Reading a minibinder interface on the kinase RsbW

The binder covers a mostly helical surface of RsbW, a serine-protein kinase from Cytophagales. Leucines, isoleucines and methionines form an oily stretch, bordered by charged side chains and a loop rich in arginine and lysine. Two helices of the 63-residue minibinder lie against it.

Target sequence: MKYSIKVPCCKSKLKTIRSFVDDTLGQYIISDIDLNMLVLAVDEVCANLIVHADKENHLSEECIVLNILVRKNTIVFEVIDFKDHGFDFSNYQEPKLDDLIKSRRKGGLGLMLVRRIMDDVEFKTTNSLNVCRMVKKMPVVNA

Starting binder: QKFDDEYRAGAKRLARAMLAHLKDPGYLSKLNPEILEIILKFYGEFDPEFRELYDEFKRELKR

Folding the sequences together gives this model.
Amino acid sequence: MKYSIKVPCCKSKLKTIRSFVDDTLGQYIISDIDLNMLVLAVDEVCANLIVHADKENHLSEECIVLNILVRKNTIVFEVIDFKDHGFDFSNYQEPKLDDLIKSRRKGGLGLMLVRRIMDDVEFKTTNSLNVCRMVKKMPVVNA
Amino acid sequence: QKFDDEYRAGAKRLARAMLAHLKDPGYLSKLNPEILEIILKFYGEFDPEFRELYDEFKRELKR
Repeated sequence: MKYSIKVPCCKSKLKTIRSFVDDTLGQYIISDIDLNMLVLAVDEVCANLIVHADKENHLSEECIVLNILVRKNTIVFEVIDFKDHGFDFSNYQEPKLDDLIKSRRKGGLGLMLVRRIMDDVEFKTTNSLNVCRMVKKMPVVNA
Repeated sequence: QKFDDEYRAGAKRLARAMLAHLKDPGYLSKLNPEILEIILKFYGEFDPEFRELYDEFKRELKR
């Protein structure tokens, strides 16, 4: 089963994205801890895109597409951005939590949390598309 | 710069859900407390609500 939503790239739409994940996965038997972890991972990726777009003075005319692909033993999230401001994680080195606290970083914890939640995280950039693909391996049973 | 509640909403939801399950003795082996501690230690430095949740988390670990 594939589910898709397209929203403007603005912070007021984070709640809409979270509700979409809730409504989609609410059709399946998933523990509340697992559901909330998956929501957090999607939230961190989408918030990162919105913060980056805001810093580049991009207006809310850009879109985020979220795909949720539900398989028998996996859930896949694809976060798609249609602008040339995607992620570059080719040389990612995870920061220490204490360093993030000392810098008084006000944003989310980002990829540190996503990598602890998801079994696989992959970033792919084409000509005009950026895709963050997140995979969680878990049994999925219809409610 | 003020924190925007929208950027922290997912972390807050997860922290509350995990804390609720920590109060049930049968659920400790199935939780990932590392994620909860990371969230609470980080956000607790500049958000009083997360600081209170962090104090609750530390109390639950004593049992």

All structures and binding effects here are computed, and would take experiments to confirm. Each candidate adds mutations to the best design so far, called the reference. Mutations always belong to the binder.

What happens with Glu6Arg, Gly10Met and Tyr43Phe?

Prediction: The effect is negative. Glu6 forms a salt bridge with target Arg18, Gly10 hydrogen-bonds through its backbone to target Asp43, and Tyr43 only grazes the target. The candidate cannot be placed reliably, so its new contacts are unknown.

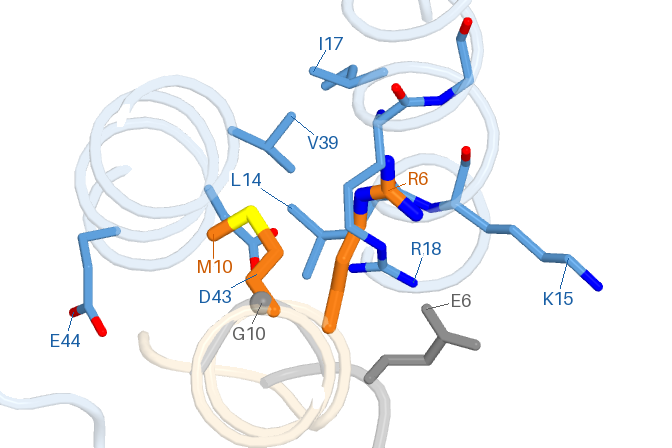
Glu6Arg and Gly10Met, overlaid on the earlier pose near target Arg18 and Asp43, with old side chains gray, new ones orange and target residues blue. These views use one predicted model apiece and draw its polar contacts as dashes; a bond that most other predictions lack is treated as absent in the text.

How do Asp4Gln, Leu31Val and Glu45Phe fare?

Prediction: They are computed to be unfavorable. Asp4 pairs with target Lys11, Glu45 rests on target Ile101, and Leu31 has no lasting contact. Removing the charge pair may matter, but the new binding arrangement is too uncertain to tell.

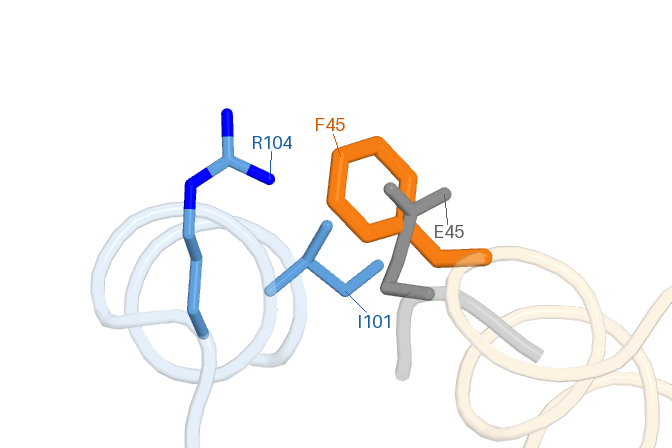
Glu45Phe beside target Ile101 and Arg104.

What about Gly10Asn, Ile35Gly and Phe42His?

Prediction: The combination is strongly deleterious, and its pose is uncertain. In the reference, Ile35 leans on target Arg116 and Phe42 on target Leu97, Leu100, Ile101 and Leu109. Glycine and histidine plausibly give up hydrophobic packing, and glycine also tends to loosen helices.

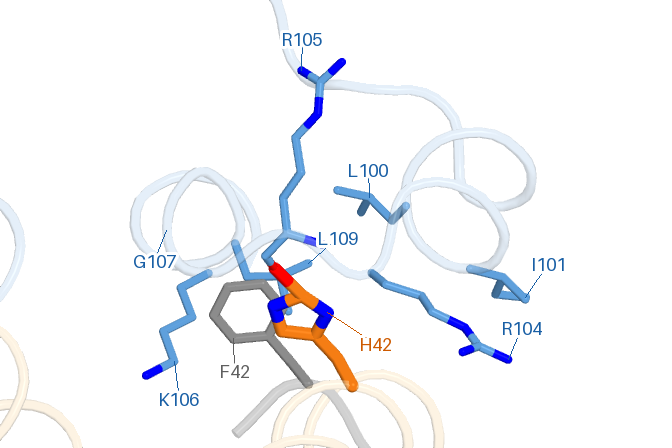
Phe42His near target Leu100, Ile101 and Leu109.

And Gly10Met paired with Glu45Leu?

Prediction: A much weaker binder is expected. Oily side chains replace the glycine by target Asp43 and the glutamate by target Ile101. No dependable pose emerges to explain the drop.

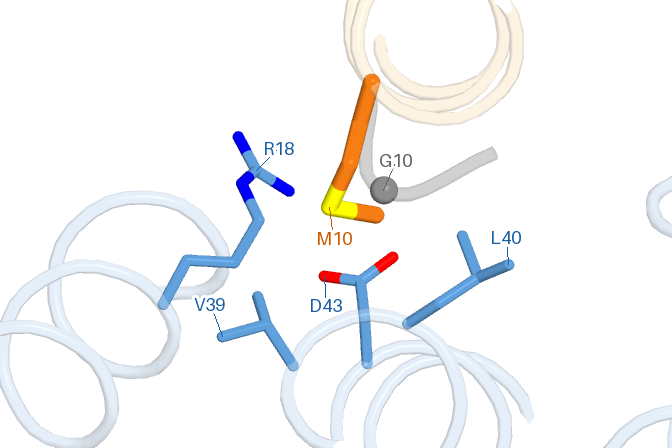
Gly10Met near target Leu40 and Asp43.

Where do Arg13Gln and Tyr43His lead?

Prediction: The candidate is inferior by the score, with its placement unresolved. Arg13 on the first helix pairs with target Asp22, hydrogen-bonds to Asn36 and touches Val39. Neutral glutamine cannot keep the salt bridge, one possible cost.

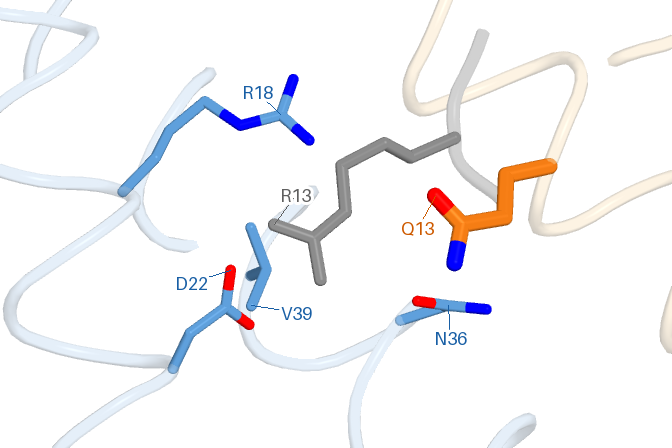
Arg13Gln near target Asp22, Asn36 and Val39.

What comes of Ala11Tyr, Ala17Gln and Ile35Ala?

Prediction: The effect is strongly negative. Two alanines that skim target Leu40, Ile33 and Asn36 grow larger, while the isoleucine against target Arg116 shrinks. Crowding or lost packing could be responsible, but there is no trustworthy pose to check.

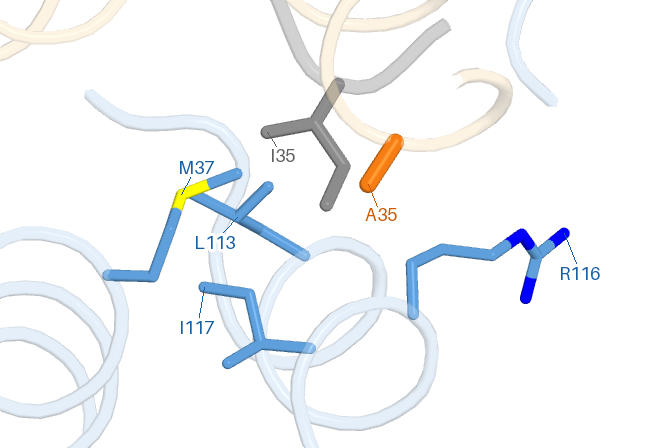
Ile35Ala near target Leu113, Arg116 and Ile117.

How do Ala17Ile, Leu31Gln and Lys41Arg compare?

Prediction: They are beneficial, and this candidate becomes the reference. Ile17 packs against target Ile33, which alanine only brushed, a sensible match of oily side chains. Arg41 keeps the salt bridge to target Asp98 but leaves Ile101, and Gln31 grazes target Arg116. Binder Phe3 also takes over target Leu14 and Ala47 from Tyr7, so the credit cannot be assigned.

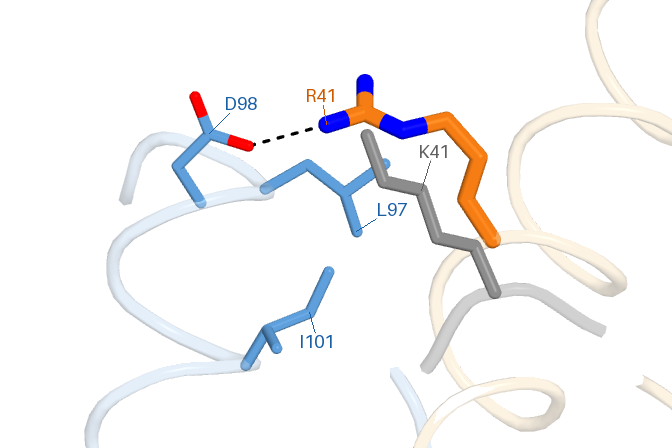
Lys41Arg beside target Leu97, Asp98 and Ile101.

What do Phe3Lys, Arg13Lys and Phe42Asn do?

Prediction: Binding is expected to weaken. Lys3 trades target Leu14 and Ala47 for Lys11, and Lys13 touches target Asn36 without arginine's hydrogen bond. Small, polar Asn42 keeps target Leu109 but loses Leu97 and Leu100, probably leaving that oily patch poorly covered.

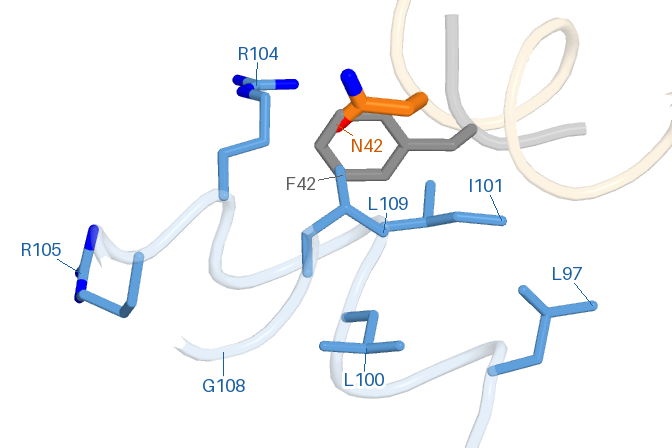
Phe42Asn near target Leu97, Leu100 and Leu109.

What follows from Glu6Arg, Tyr7Leu and Glu45Leu?

Prediction: The set is computed to be favorable and is carried forward. Arg6 gives up the salt bridge to target Arg18 and sits near that like charge, but packs on target Leu14 and Asp43. Leu7 retains target Leu40 while losing a hydrogen bond to Glu44, and Leu45 offers target Ile101 a nonpolar partner. Glu6Arg and Glu45Leu both appeared in losing candidates, so context seems to matter.

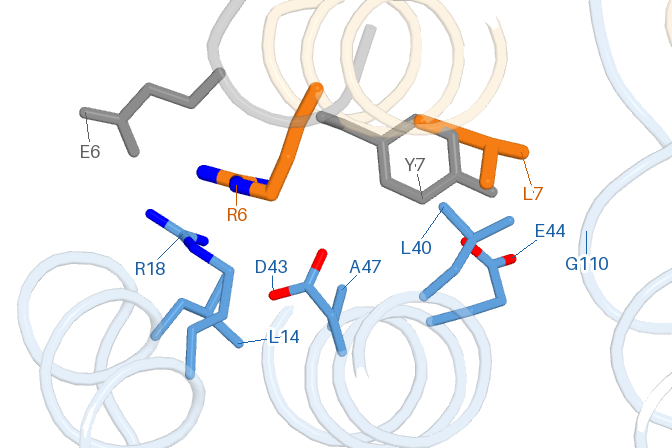
Tyr7Leu and Glu6Arg near target Leu14, Arg18, Leu40 and Asp43.

How does the design respond to Leu7Glu, Glu34Gln and Phe42Trp?

Prediction: The response is sharply unfavorable. Glu7 abandons target Leu40 and brings a negative charge close to target Glu44, a likely repulsion. Gln34 loses the salt bridge to target Arg116, and bulky Trp42 shifts from target Leu100 toward Ile101, Arg104 and Arg105.

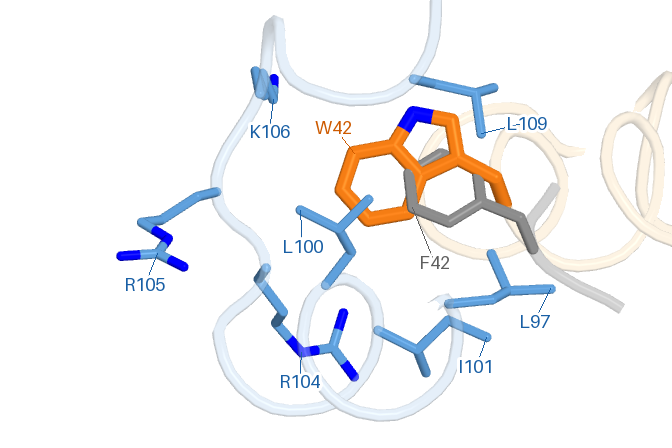
Phe42Trp near target Leu100, Ile101, Arg104 and Arg105.

What about Tyr43Leu, Leu45Tyr and Phe46Trp?

Prediction: These are deleterious. Tyr45 keeps target Ile101 and adds a hydrogen bond to Arg104. However, Leu43 lets go of target Leu109, and Trp46 loses the phenylalanine's hold on the target loop from Arg104 to Lys106. Those losses may outweigh the new bond.

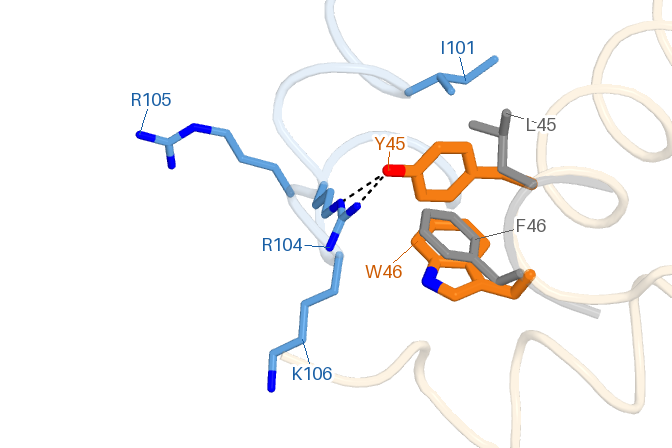
Phe46Trp and Leu45Tyr by target Ile101, Arg104 and Lys106.

Where do Phe3Val, Arg41Asn and Leu45Tyr rank?

Prediction: They fall below the reference. Val3 finds target Ala47 and Val51, and Tyr45 stays on target Ile101. Shorter, uncharged Asn41 keeps target Leu97 but loses Ile101 and the Asp98 salt bridge, a plausible source of the decline.

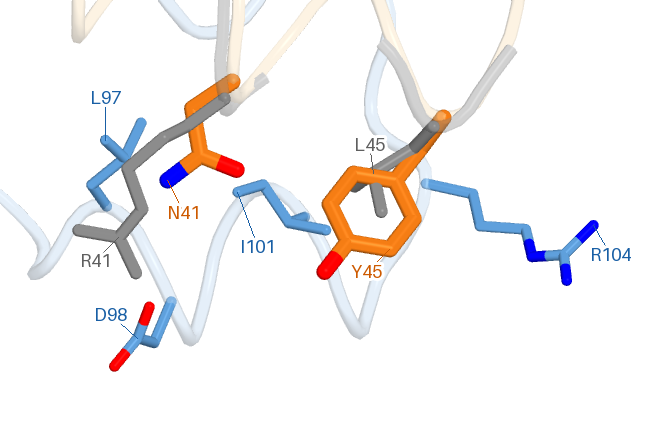
Arg41Asn and Leu45Tyr near target Asp98 and Ile101.

What is the effect of Arg6Asp, Glu34Pro and Phe42Leu?

Prediction: It is markedly negative. Asp6 complements target Arg18 in charge, yet hardly reaches it and drops arginine's packing. Pro34 removes the salt bridge to target Arg116 and may distort the second helix. Leu42 touches target Leu97 and Leu109 but leaves Leu100 and the loop.

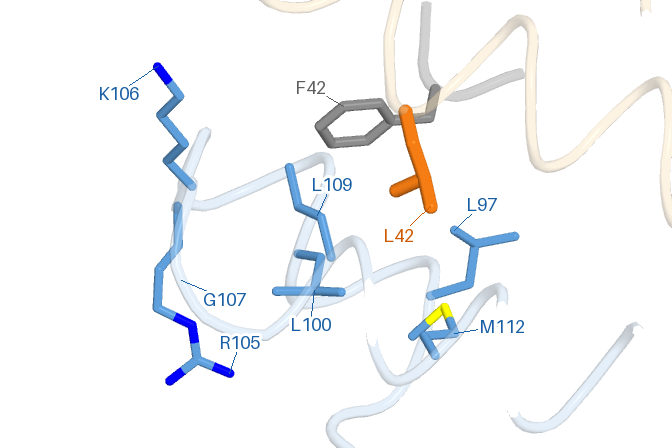
Phe42Leu near target Leu97, Leu100 and Leu109.

How do Gly10Met and Phe42Tyr fare together?

Prediction: A stronger binder is expected, and it becomes the reference. Met10 packs on target Leu40 and Asp43, where glycine made little contact. Tyr42 keeps a ring against target Leu100 and Leu109 and adds hydrogen bonds to the backbone of Arg105 and Gly107, suiting a site both oily and polar. Met10 accompanied earlier losses, so its fit may depend on its neighbors.

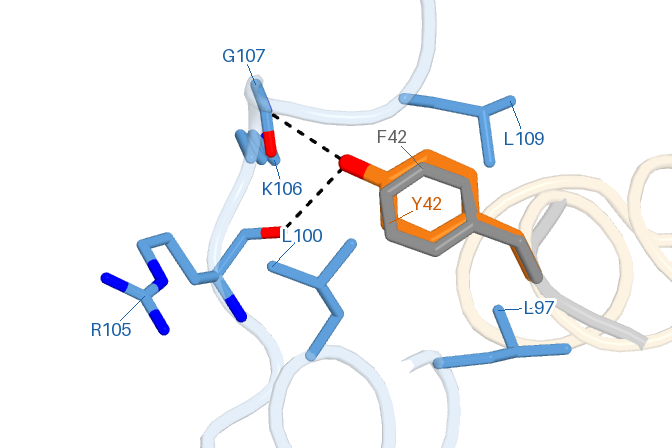
Phe42Tyr near target Leu100, Arg105, Gly107 and Leu109.

What happens with Ile17Met, Asn32Met, Ile38Trp and Phe46Gln?

Prediction: The candidate is far inferior by the score. Met17 loses target Asn36, although Met32 gains target Ile33. Trp38 exchanges target Leu113 for Met112, and Gln46 leaves target Arg104 and only skims Lys106. Binder Tyr42 also slips off target Leu100, suggesting disturbed packing along the second helix.

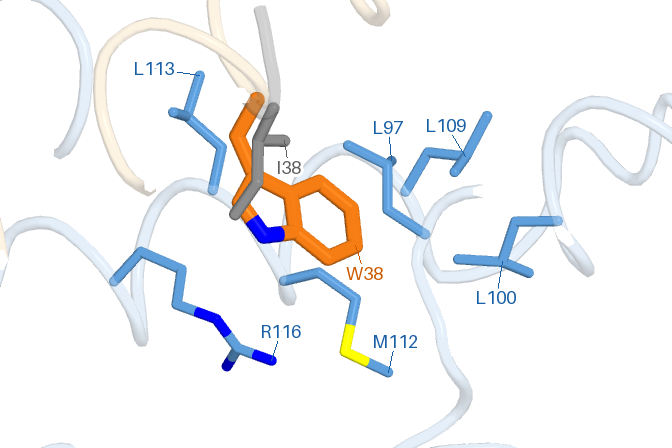
Ile38Trp among target Leu97, Met112, Leu113 and Arg116.

And Leu7Lys, Arg13Lys, Met18Glu and Leu45Phe?

Prediction: They are strongly deleterious, with no reliable pose. Leu7 covers target Leu40, and Met18 covers target Ile33 and Met37. Putting charges against these oily residues is probably costly, though the mutations near target Asn36 and Ile101 could contribute.

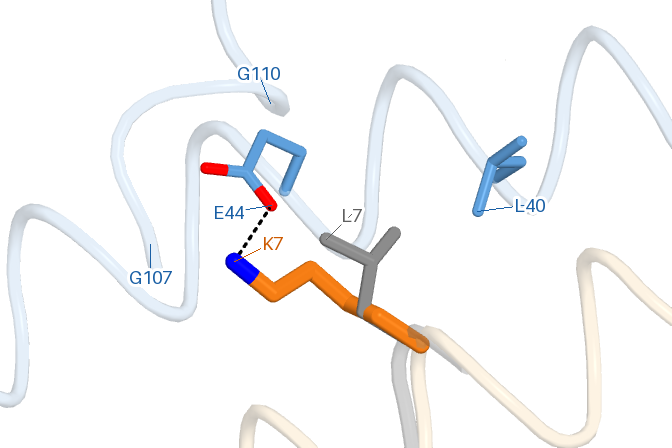
Leu7Lys near target Leu40 and Glu44.

What comes of Phe3Leu, Leu14Val, Ile38Met and Tyr43Phe?

Prediction: The effect is positive, giving a new reference. Val14 adds target Ile33 to its contacts with Asn36 and Met37. Flexible Met38 reaches target Met112 while keeping Leu97, Leu113 and Arg116. Phe43 stays on target Leu109, and Leu3 moves from the patch around target Leu14 to Lys106. Broader packing may explain the gain, which comes despite binder Glu34 losing its salt bridge.

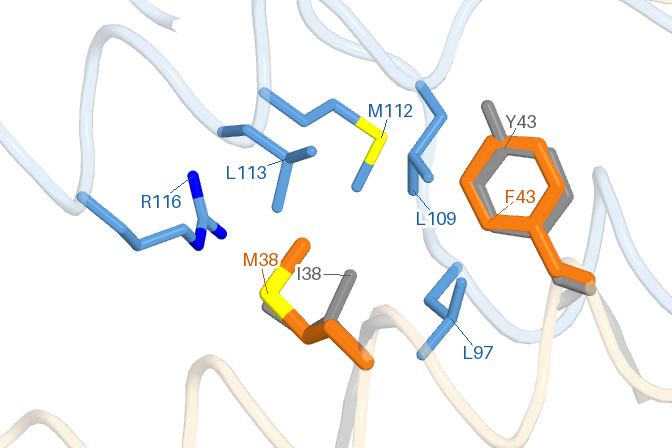
Ile38Met and Tyr43Phe near target Leu109, Met112 and Leu113.

How do Lys2Glu, Val14Leu and His21Gln compare?

Prediction: They are computed to be unfavorable. Glu2 loses a faint contact with target Lys106, while Gln21 gains target Ile33. The restored Leu14 keeps target Ile33 and Met37, but it and binder Arg13 and Ile17 all lose target Asn36. The Glu34 salt bridge returns without rescuing the candidate.

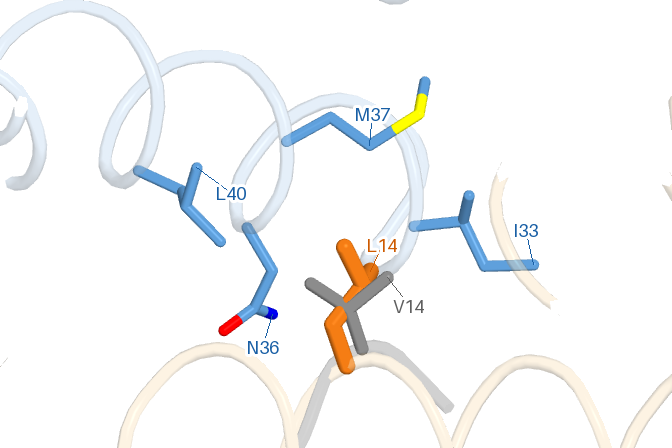
Val14Leu beside target Ile33, Asn36 and Met37.

The best design overall is the reference completed by Phe3Leu, Leu14Val, Ile38Met and Tyr43Phe. It ranks far above the start, and its interface is modelled with confidence.

Final binder: QKLDDRLRAMAKRVARIMLAHLKDPGYLSKQNPEILEMILRYFGLFDPEFRELYDEFKRELKR

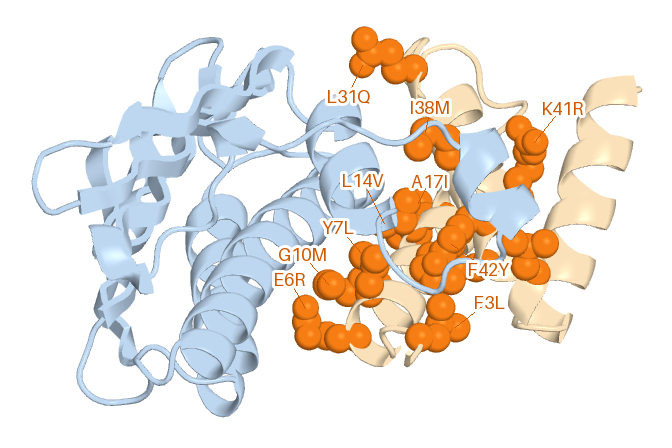
The final complex, with the target pale blue, the binder pale orange and side chains that differ from the start as orange spheres.

So what does RsbW want from a binder? Because mutations came in groups, individual preferences remain inferences. On the first helix, the predictions favor nonpolar side chains: Leu7 and Met10 over target Leu40, and Val14, Ile17 and Met18 around target Ile33, Asn36 and Met37. Arg6 ends up in a salt bridge with target Asp43, despite the nearby target Arg18.

On the second helix, they favor Ile35, Met38 and Ile39 along the target surface from Met112 to Ile117, and a long positive side chain at 41 for target Asp98. Tyrosine at 42 can both cover the target's leucines and hydrogen-bond to its loop. Phe43 meets target Leu109, while Leu45 and Phe46 cover target Ile101, Arg104 and Lys106.

The predictions argue against charges at binder positions 7 and 18, shrinking Ile35, proline at 34, and tryptophan at 38, 42 or 46. Histidine, asparagine and leucine at 42 also appear only in losing candidates. Overall, they favor well-fitted hydrophobic coverage, with polar groups placed where they can reach a partner.